Designing an antibody Fv against an archaeal eL19 domain protein

The target is the large ribosomal subunit protein eL19 domain-containing protein from Candidatus Bathyarchaeota archaeon.

Target sequence: MSLKNQRRLAASLLGSGESRIWIDPEETTRVESAITRQEIKSLIDSGRIRLLQKKGVSRHLRFLRDKRQLAPVSYKLLLGMSKGGAFRSRSHVDEYVKAHELQRKR

Starting Fv, with VH and VL each numbered sequentially: VH: EVQLQQSGAELVRPGALVKLSCKASGFTVRNYPMHWVKQRPEQGLEWIGWIFSSYGQIIYDPRFRGKASITADTSSNTAYLQLSSLTSEDAAVYYCATPSASNHLIMSYWGQGTTLTVSA VL: DIQMTQSPSSLFASLGGKVTITCKASQDIDRYLAWFQHKPGKGPRLLIHYASTLQPGIPSRFSGSGSGRDYSFSISNLEPEDIATYYCLQFYANPTFGGGTKLEIK

Structure prediction before any mutation:
Amino acid sequence: MSLKNQRRLAASLLGSGESRIWIDPEETTRVESAITRQEIKSLIDSGRIRLLQKKGVSRHLRFLRDKRQLAPVSYKLLLGMSKGGAFRSRSHVDEYVKAHELQRKR
Amino acid sequence: EVQLQQSGAELVRPGALVKLSCKASGFTVRNYPMHWVKQRPEQGLEWIGWIFSSYGQIIYDPRFRGKASITADTSSNTAYLQLSSLTSEDAAVYYCATPSASNHLIMSYWGQGTTLTVSA
Amino acid sequence: DIQMTQSPSSLFASLGGKVTITCKASQDIDRYLAWFQHKPGKGPRLLIHYASTLQPGIPSRFSGSGSGRDYSFSISNLEPEDIATYYCLQFYANPTFGGGTKLEIK
Repeated sequence: MSLKNQRRLAASLLGSGESRIWIDPEETTRVESAITRQEIKSLIDSGRIRLLQKKGVSRHLRFLRDKRQLAPVSYKLLLGMSKGGAFRSRSHVDEYVKAHELQRKR
Repeated sequence: EVQLQQSGAELVRPGALVKLSCKASGFTVRNYPMHWVKQRPEQGLEWIGWIFSSYGQIIYDPRFRGKASITADTSSNTAYLQLSSLTSEDAAVYYCATPSASNHLIMSYWGQGTTLTVSA
Repeated sequence: DIQMTQSPSSLFASLGGKVTITCKASQDIDRYLAWFQHKPGKGPRLLIHYASTLQPGIPSRFSGSGSGRDYSFSISNLEPEDIATYYCLQFYANPTFGGGTKLEIK
């Protein structure tokens, strides 16, 4: 089954290339049934389709690791989440780290 | 409240494959790292790996690469551990575990364990 | 891989007494250490995290301390329900457990 049309519509709505569109692998059937731009927008609003935010977020995670604000386990968790499209901005990373107690304890 | 209910005891032959399950209630399995741990009486506890399925992350301890395969199914809210090419070294009790909502690093809640026996 | 050396492997103690269990890490784990109680037929029970923080609902007769590579766990005023095997776990990197300590009470 191809999600090429859904990916193309999402890229158009998010102002990006198709390679930066993440589709939740657990929601493939729901995404396949979305046909209209409004249906795709609803999937974006619900987080089932996201724009991958790689360079600024990844740089920020490396900064936090290098400044010893993240233990290796925390960095590994956050990096995997980032590759999966979890974070929209550096601020979002910082909020998540605080809310889930991922900063290093001294 | 958070509960992890594991599948029942398994008796399998050497060389076979087995799939153990861990059904979650009180939370959505895809939203947390789900861990698997092996226990043998004389070797204690060994961490196998985790899956954070919302983000497609699966991490294994190097000792279990090629032996273990961790998956999850959001529709049934269940995590799975598949073990292949079974030997007597795989006979153990297997646990699933998950962190709390406030701290994703610590295995706070554990299942009751599944006993795997491997017999000729 | 971070090795955890737990001592002793077994203990005998009297009711009302005190025991101390140690774990030594192969490298600095910055207090990313937890202690678990394990009884047959049940899943492990988290007692202490970040070296010294008691889990809610855990009696204060359980305590932990340490930093760097060297960590201690103590039970005071021993009760019959404390018969169990105890494990340390480092979660600084990929989690690894100590070898365990089987506690018997006379």

All structures and effects on binding described here are computed estimates, and none has been tested by experiment.

1. Would VH Y55H, which replaces a CDR-H2 tyrosine resting on the target's Met81, Gly84 and Ala86, hurt the binder's grip? Yes, it is predicted to weaken binding, so the starting design remains the reference. Histidine touches Gly84 and hydrogen bonds to its backbone but lets go of Met81 and Ala86. The new bond probably cannot repay the loss of the larger ring's coverage.

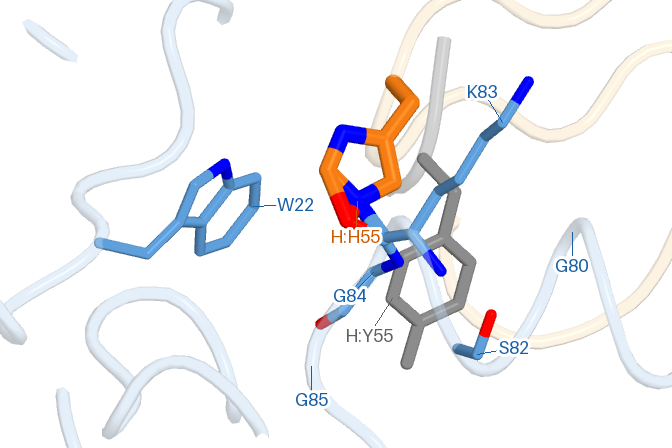
VH Y55H, with the old binder laid onto the new pose, shows the old side chain in gray, the new in orange and target residues including Trp22, Gly80 and Gly84 in blue. These views use one predicted model apiece and draw its polar contacts as dashes; the description keeps to bonds found in a majority of the models.

2. Can you tell whether VH Y55E, which puts an acid in place of that same ring on target Met81, Gly84 and Ala86, damages the interface? Yes, predicted binding suffers greatly. The complex cannot be modeled reliably, so there are no new contacts to interpret. A charged group may simply be a poor match for this largely nonpolar patch.

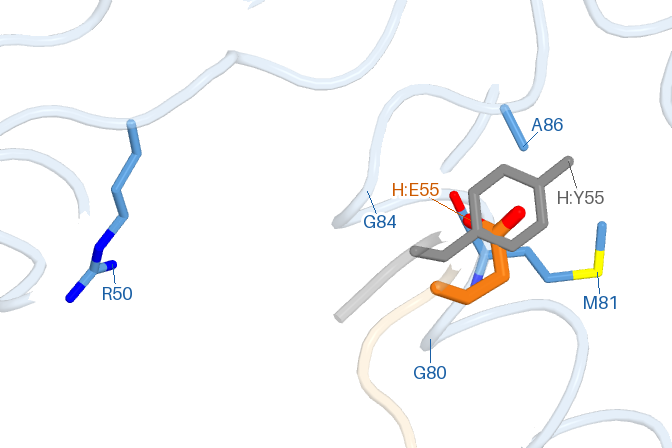
VH Y55E is shown with target Arg50, Met81, Gly84 and Ala86.

3. Suppose VH Y55V were present, with valine replacing the tyrosine over target Met81, Gly84 and Ala86. Would this be a poorer binder? Yes, a far poorer one is predicted, again with no trustworthy placement on the target. Hydrophobic character alone seems insufficient, and the results at this position suggest a need for tyrosine's reach and broad face.

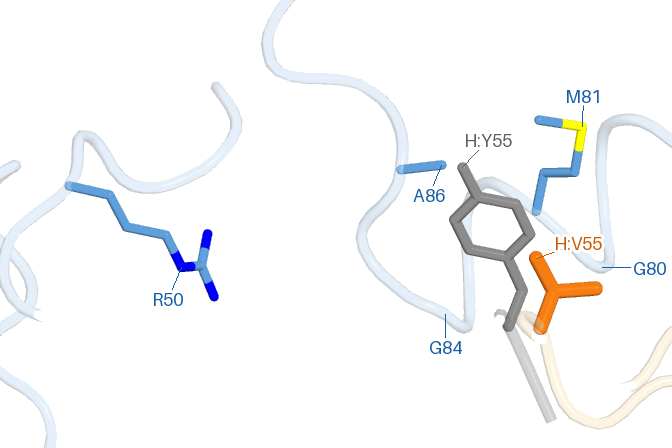
VH Y55V appears alongside target Gly80, Met81, Gly84 and Ala86.

4. Which direction does binding move with VL A93L, which enlarges a CDR-L3 alanine that only grazes target Pro72 and Val73? Downward, according to the prediction. The binder shifts on the target, and the leucine lies against target Tyr96 and Ala99 instead. A bulky nonpolar group may be unwelcome at the original spot, though the movement makes the cause hard to isolate.

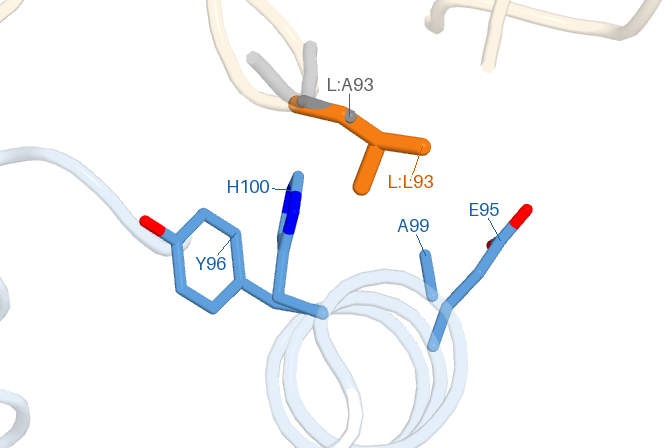
VL A93L is shown with target Glu95, Tyr96, Ala99 and His100, with the old binder laid onto the new pose.

5. VH Phe52 in CDR-H2 covers target Leu77 and Met81, while VH Leu105 in CDR-H3 meets target Val73 and Leu102. Would VH F52V/L105F loosen the grip? Yes, weaker binding is expected. The new phenylalanine keeps the leucine's partners and adds Ser74 and Leu77, and VH His104 gains packing too, but the valine only skims Leu77 and loses Met81. Removing the CDR-H2 ring may outweigh the gains, although the substitutions cannot be judged separately.

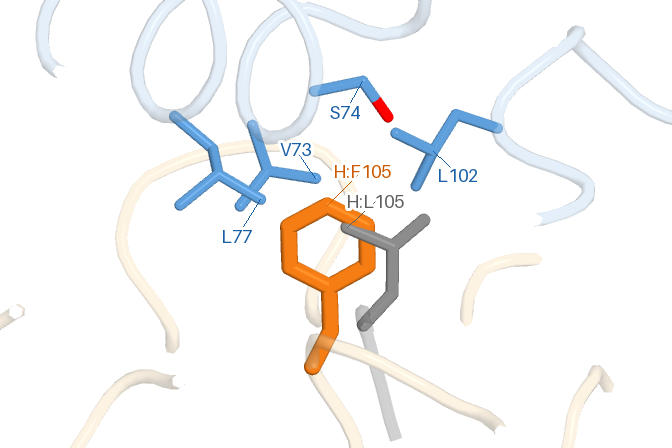
VH L105F is drawn among target Val73, Ser74, Leu77 and Leu102.

6. VH His104 in CDR-H3 hydrogen bonds to target Tyr96 and leans on His100, while VL Arg31 in CDR-L1 scarcely reaches target Arg106. Does VH H104L/VL R31Y damage the interface? No, it is predicted to benefit binding, and this candidate becomes the reference. The leucine nestles against target Leu77, Tyr96 and His100. The new tyrosine finds no steady partner, but neighboring VL Tyr32 gains target Val73. Better nonpolar packing could explain the result, as could removing a positive charge near the target's basic tail.

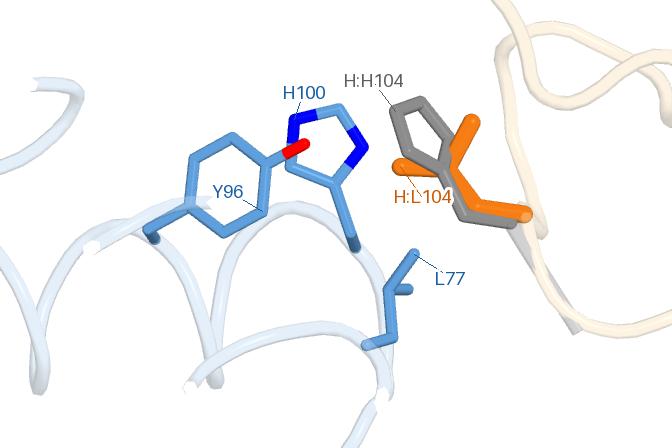
VH H104L is shown beside target Leu77, Tyr96 and His100.

7. Suppose VH L104Y replaced the leucine now touching target Leu77, Tyr96 and His100. Would the binder become poorer? Yes, the modeled binder is poorer, and the leucine stays. Tyrosine retains Leu77 and His100 but loses Tyr96, while VL Tyr31 picks up target Arg106. The rigid, polar-tipped ring probably fits this site less well than an aliphatic chain.

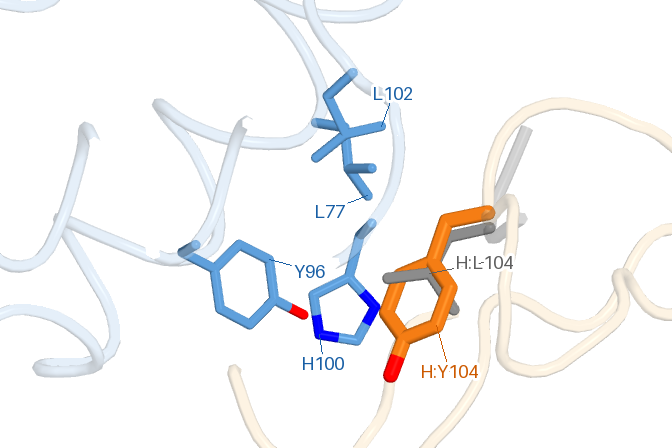
VH L104Y appears with target Leu77, Tyr96, His100 and Leu102.

8. Which way does binding move with VL A93D, which puts an acid where alanine brushes target Pro72 and Val73? Upward, by prediction, and the substitution joins the reference. Aspartate rests against Pro72 and forms a salt bridge with target Lys76. Elsewhere, VH Ile59 loses its contact with Lys76 and VL Tyr31 gains target Arg106. Pairing charges at a previously underused position is the likely benefit.

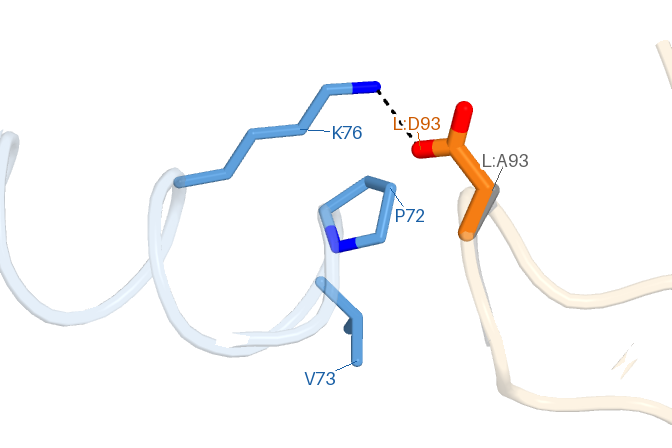
VL A93D is shown with target Pro72, Val73 and Lys76.

9. Would VH L105Q, a polar replacement for the leucine against target Val73 and Leu102, hurt the binder's hold? Yes, it is predicted to weaken binding sharply. Glutamine keeps Leu102 and hydrogen bonds to target Ser74, but gives up Val73. An amide is costly to strip of water, and that bond probably does not compensate in such nonpolar surroundings.

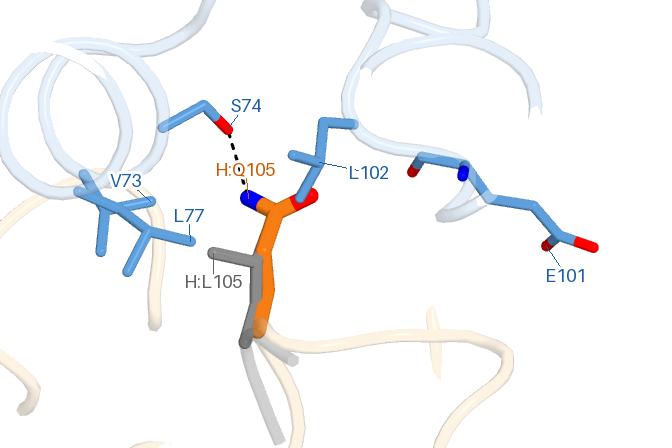
VH L105Q is drawn with target Val73, Ser74, Leu77 and Leu102.

10. Can you tell whether VL D93L, which removes the aspartate touching target Pro72 and paired with Lys76, harms the interface? Yes, computed binding suffers badly. Leucine still meets Pro72 but cannot form the salt bridge, and VH Trp50 loses target Val73. VH Ile59 regains Lys76 and VL Asp30 pairs with target Arg68, without rescuing the candidate. This supports the idea that the position needs a partner for the lysine more than it needs bulk.

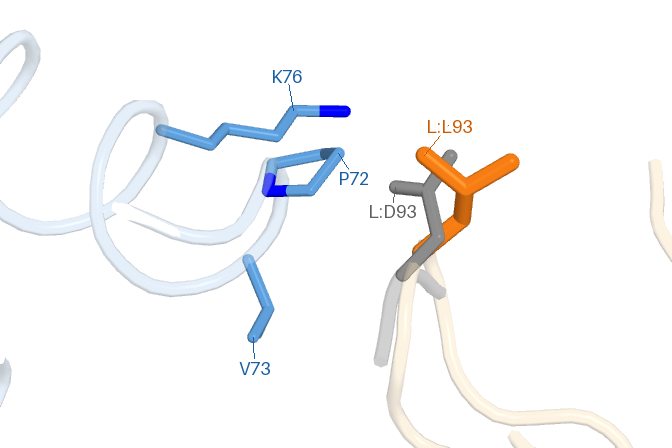
VL D93L appears beside target Pro72, Val73 and Lys76.

11. Suppose VL D30N neutralized the CDR-L1 aspartate that forms a salt bridge with target Arg104. Would the binder be poorer? No, it is predicted to be about as good as before, and the reference is unchanged. Asparagine lies against Arg104 and Lys105 and hydrogen bonds to the Lys105 backbone. VH Ile59 regains target Lys76, while VL Tyr92 loses its packing against Arg104. These gains and losses appear to cancel.

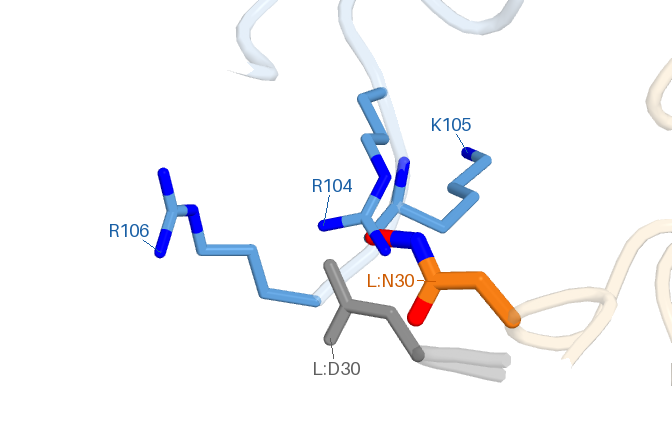
VL D30N is shown with target Arg104, Lys105 and Arg106.

12. Which direction does binding take with VH L105I, which swaps the leucine on target Val73 and Leu102 for its isomer? Neither; the prediction stays about flat, and leucine is retained. Isoleucine holds Val73 but not Leu102, and VL Tyr32 loses its packing against target Lys105. Set beside glutamine, this suggests that nonpolar contact with Val73 matters more than contact with Leu102.

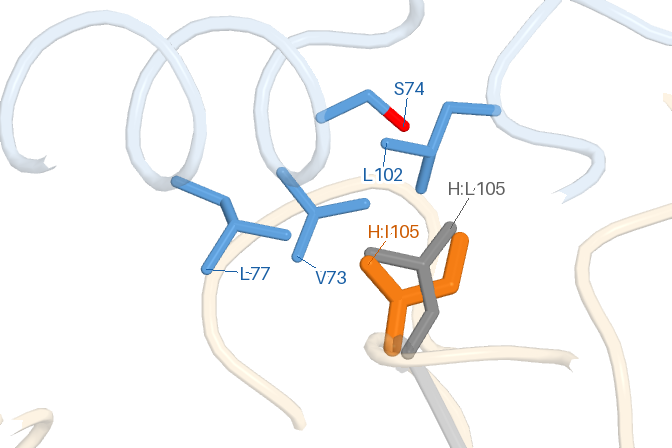
VH L105I is drawn among target Val73, Ser74, Leu77 and Leu102.

13. VH Leu104 touches target Leu77, Tyr96 and His100, and VL Asn94 in CDR-L3 hydrogen bonds to target Lys76. Would VH L104M/VL N94T hurt the grip? No, predicted binding holds steady, and neither substitution is kept. Methionine retains only His100, while threonine preserves the bond to Lys76. Each keeps the general chemistry of its position, which may be enough, though the contacts do not explain why the lost packing costs so little.

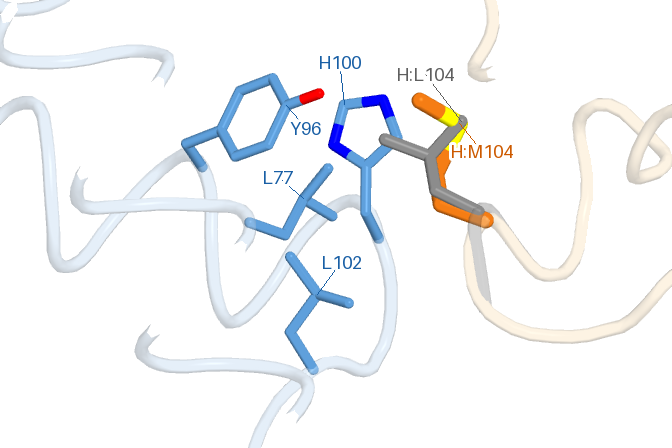
VH L104M appears with target Leu77, Tyr96, His100 and Leu102.

14. Does VH L105E/VL N94K damage the interface by replacing both the leucine on target Val73 and Leu102 and the asparagine bonded to target Lys76? Yes, binding is expected to suffer severely. Like glutamine, glutamate keeps Leu102 and bonds to target Ser74 but abandons Val73, which VH Trp50 also loses. The new lysine hardly reaches Lys76. Burying an acid and bringing like charges together could both contribute.

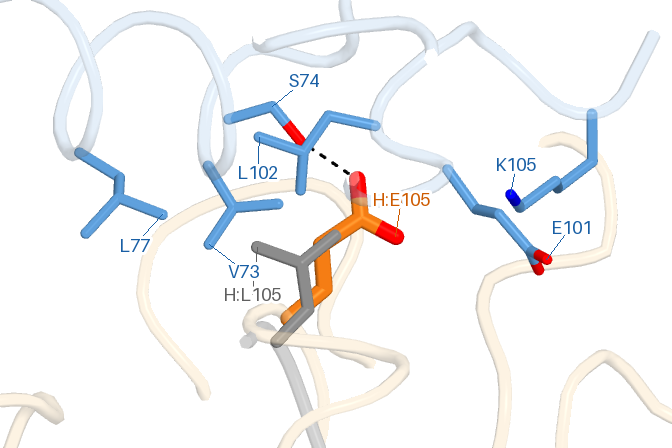
VH L105E is shown with target Val73, Ser74, Leu102 and Lys105.

15. Suppose VL D30S put a small hydroxyl side chain in place of the aspartate paired with target Arg104. Would this make a poorer binder? No, a better one is predicted, and it becomes the reference. Serine gives up the salt bridge and hydrogen bonds to the backbone of target Lys105, while VL Tyr92 loses its packing against Arg104. Asparagine makes a similar bond without any gain, so the contacts alone do not explain the result. Serine's smaller size may suit the spot.

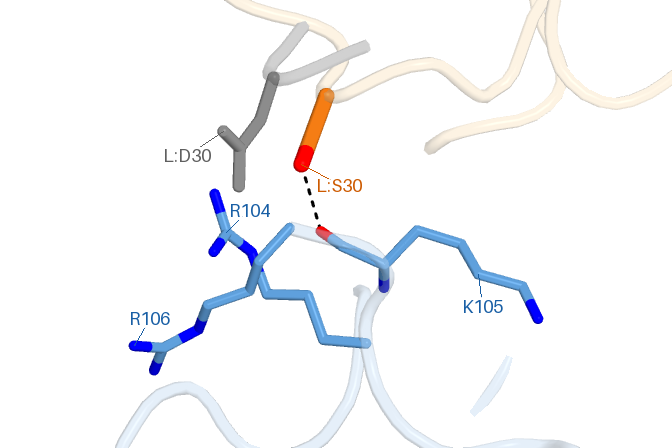
VL D30S is drawn beside target Arg104, Lys105 and Arg106.

16. VH Pro33 in CDR-H1 makes only glancing contact with target Leu77, and VL Asn94 hydrogen bonds to target Lys76. Where does binding move with VH P33L/VL N94D? Essentially nowhere in the prediction, so the reference stands. Leucine now presses against Leu77, and aspartate forms a salt bridge with Lys76. That lysine already pairs with VL Asp93, so another acid may add little, or the substitutions may offset each other.

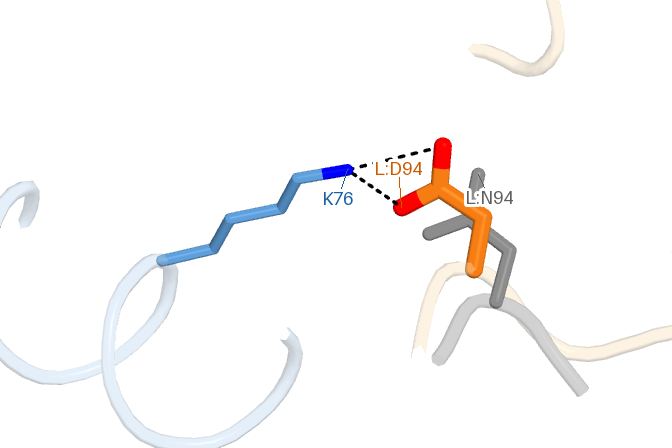
VL N94D is shown with target Lys76.

17. VL Tyr32 in CDR-L1 lies against target Ala71, Val73 and Lys105 and hydrogen bonds to the backbone of Gln103 and Lys105, while VL Asp93 touches target Pro72 and pairs with Lys76. Would VL Y32E/D93N hurt the grip? Yes, a large weakening is predicted. Glutamate makes only faint contact with Ala71 and the target's tail, and VL Tyr92 loses its hydrogen bond to target Arg104. Asparagine keeps Pro72 but exchanges the salt bridge for a hydrogen bond. Losing the ring and losing the charge pair are both plausible causes.

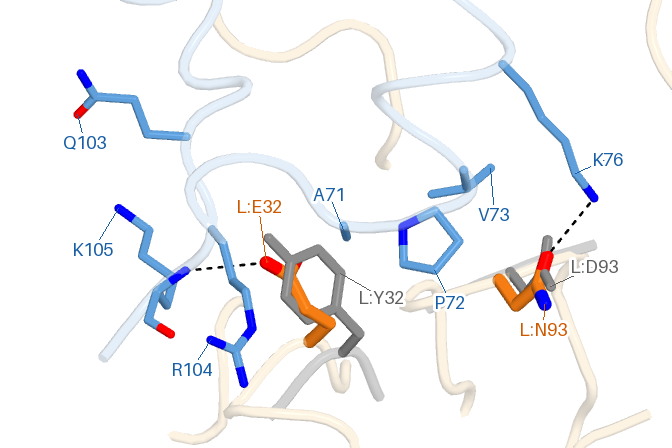
VL Y32E/D93N appears with target residues including Ala71, Pro72, Lys76, Gln103 and Lys105.

The best design overall is candidate 15, which carries VH H104L and VL D30S/R31Y/A93D and is predicted to bind far better than the starting Fv, with a confidently modeled interface.

Final sequence: VH: EVQLQQSGAELVRPGALVKLSCKASGFTVRNYPMHWVKQRPEQGLEWIGWIFSSYGQIIYDPRFRGKASITADTSSNTAYLQLSSLTSEDAAVYYCATPSASNLLIMSYWGQGTTLTVSA VL: DIQMTQSPSSLFASLGGKVTITCKASQDISYYLAWFQHKPGKGPRLLIHYASTLQPGIPSRFSGSGSGRDYSFSISNLEPEDIATYYCLQFYDNPTFGGGTKLEIK

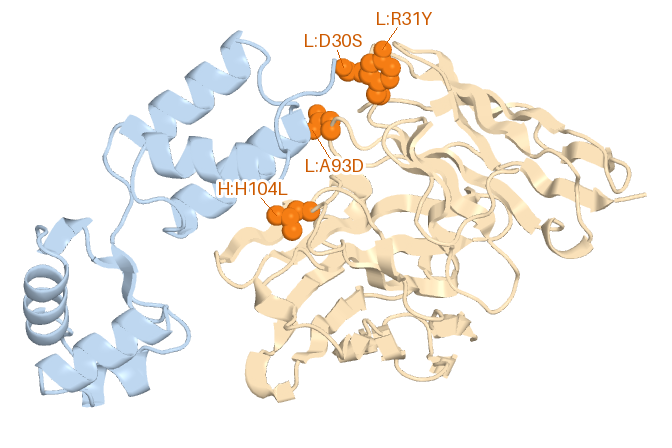
The whole final complex shows the target in pale blue and the binder in pale orange, with side chains that differ from the start as orange spheres.

The predictions favor a binder that covers the target's helical face around Val73, Leu77 and Met81 with nonpolar side chains. VH Trp50, Phe52 and Tyr55 supply aromatic surface, with tyrosine preferred over every alternative tried at VH 55. In CDR-H3, leucine suits both VH 104 and VH 105. Isoleucine is tolerated at 105, as is methionine at 104 when accompanied by VL N94T.

Around that core, the predictions favor aspartate at VL 93 to pair with target Lys76, and a small polar or acidic partner for the same lysine at VL 94. Along the target's basic tail they favor serine at VL 30, with VL Tyr32 and Tyr92 retained for their packing and hydrogen bonds. They argue against shrinking or charging VH Tyr55, and against tyrosine at VH 104, polar side chains at VH 105 and leucine at VL 93. Removing the rings at VH 52 or VL 32 and placing lysine at VL 94 also look risky, although each is seen only alongside another substitution.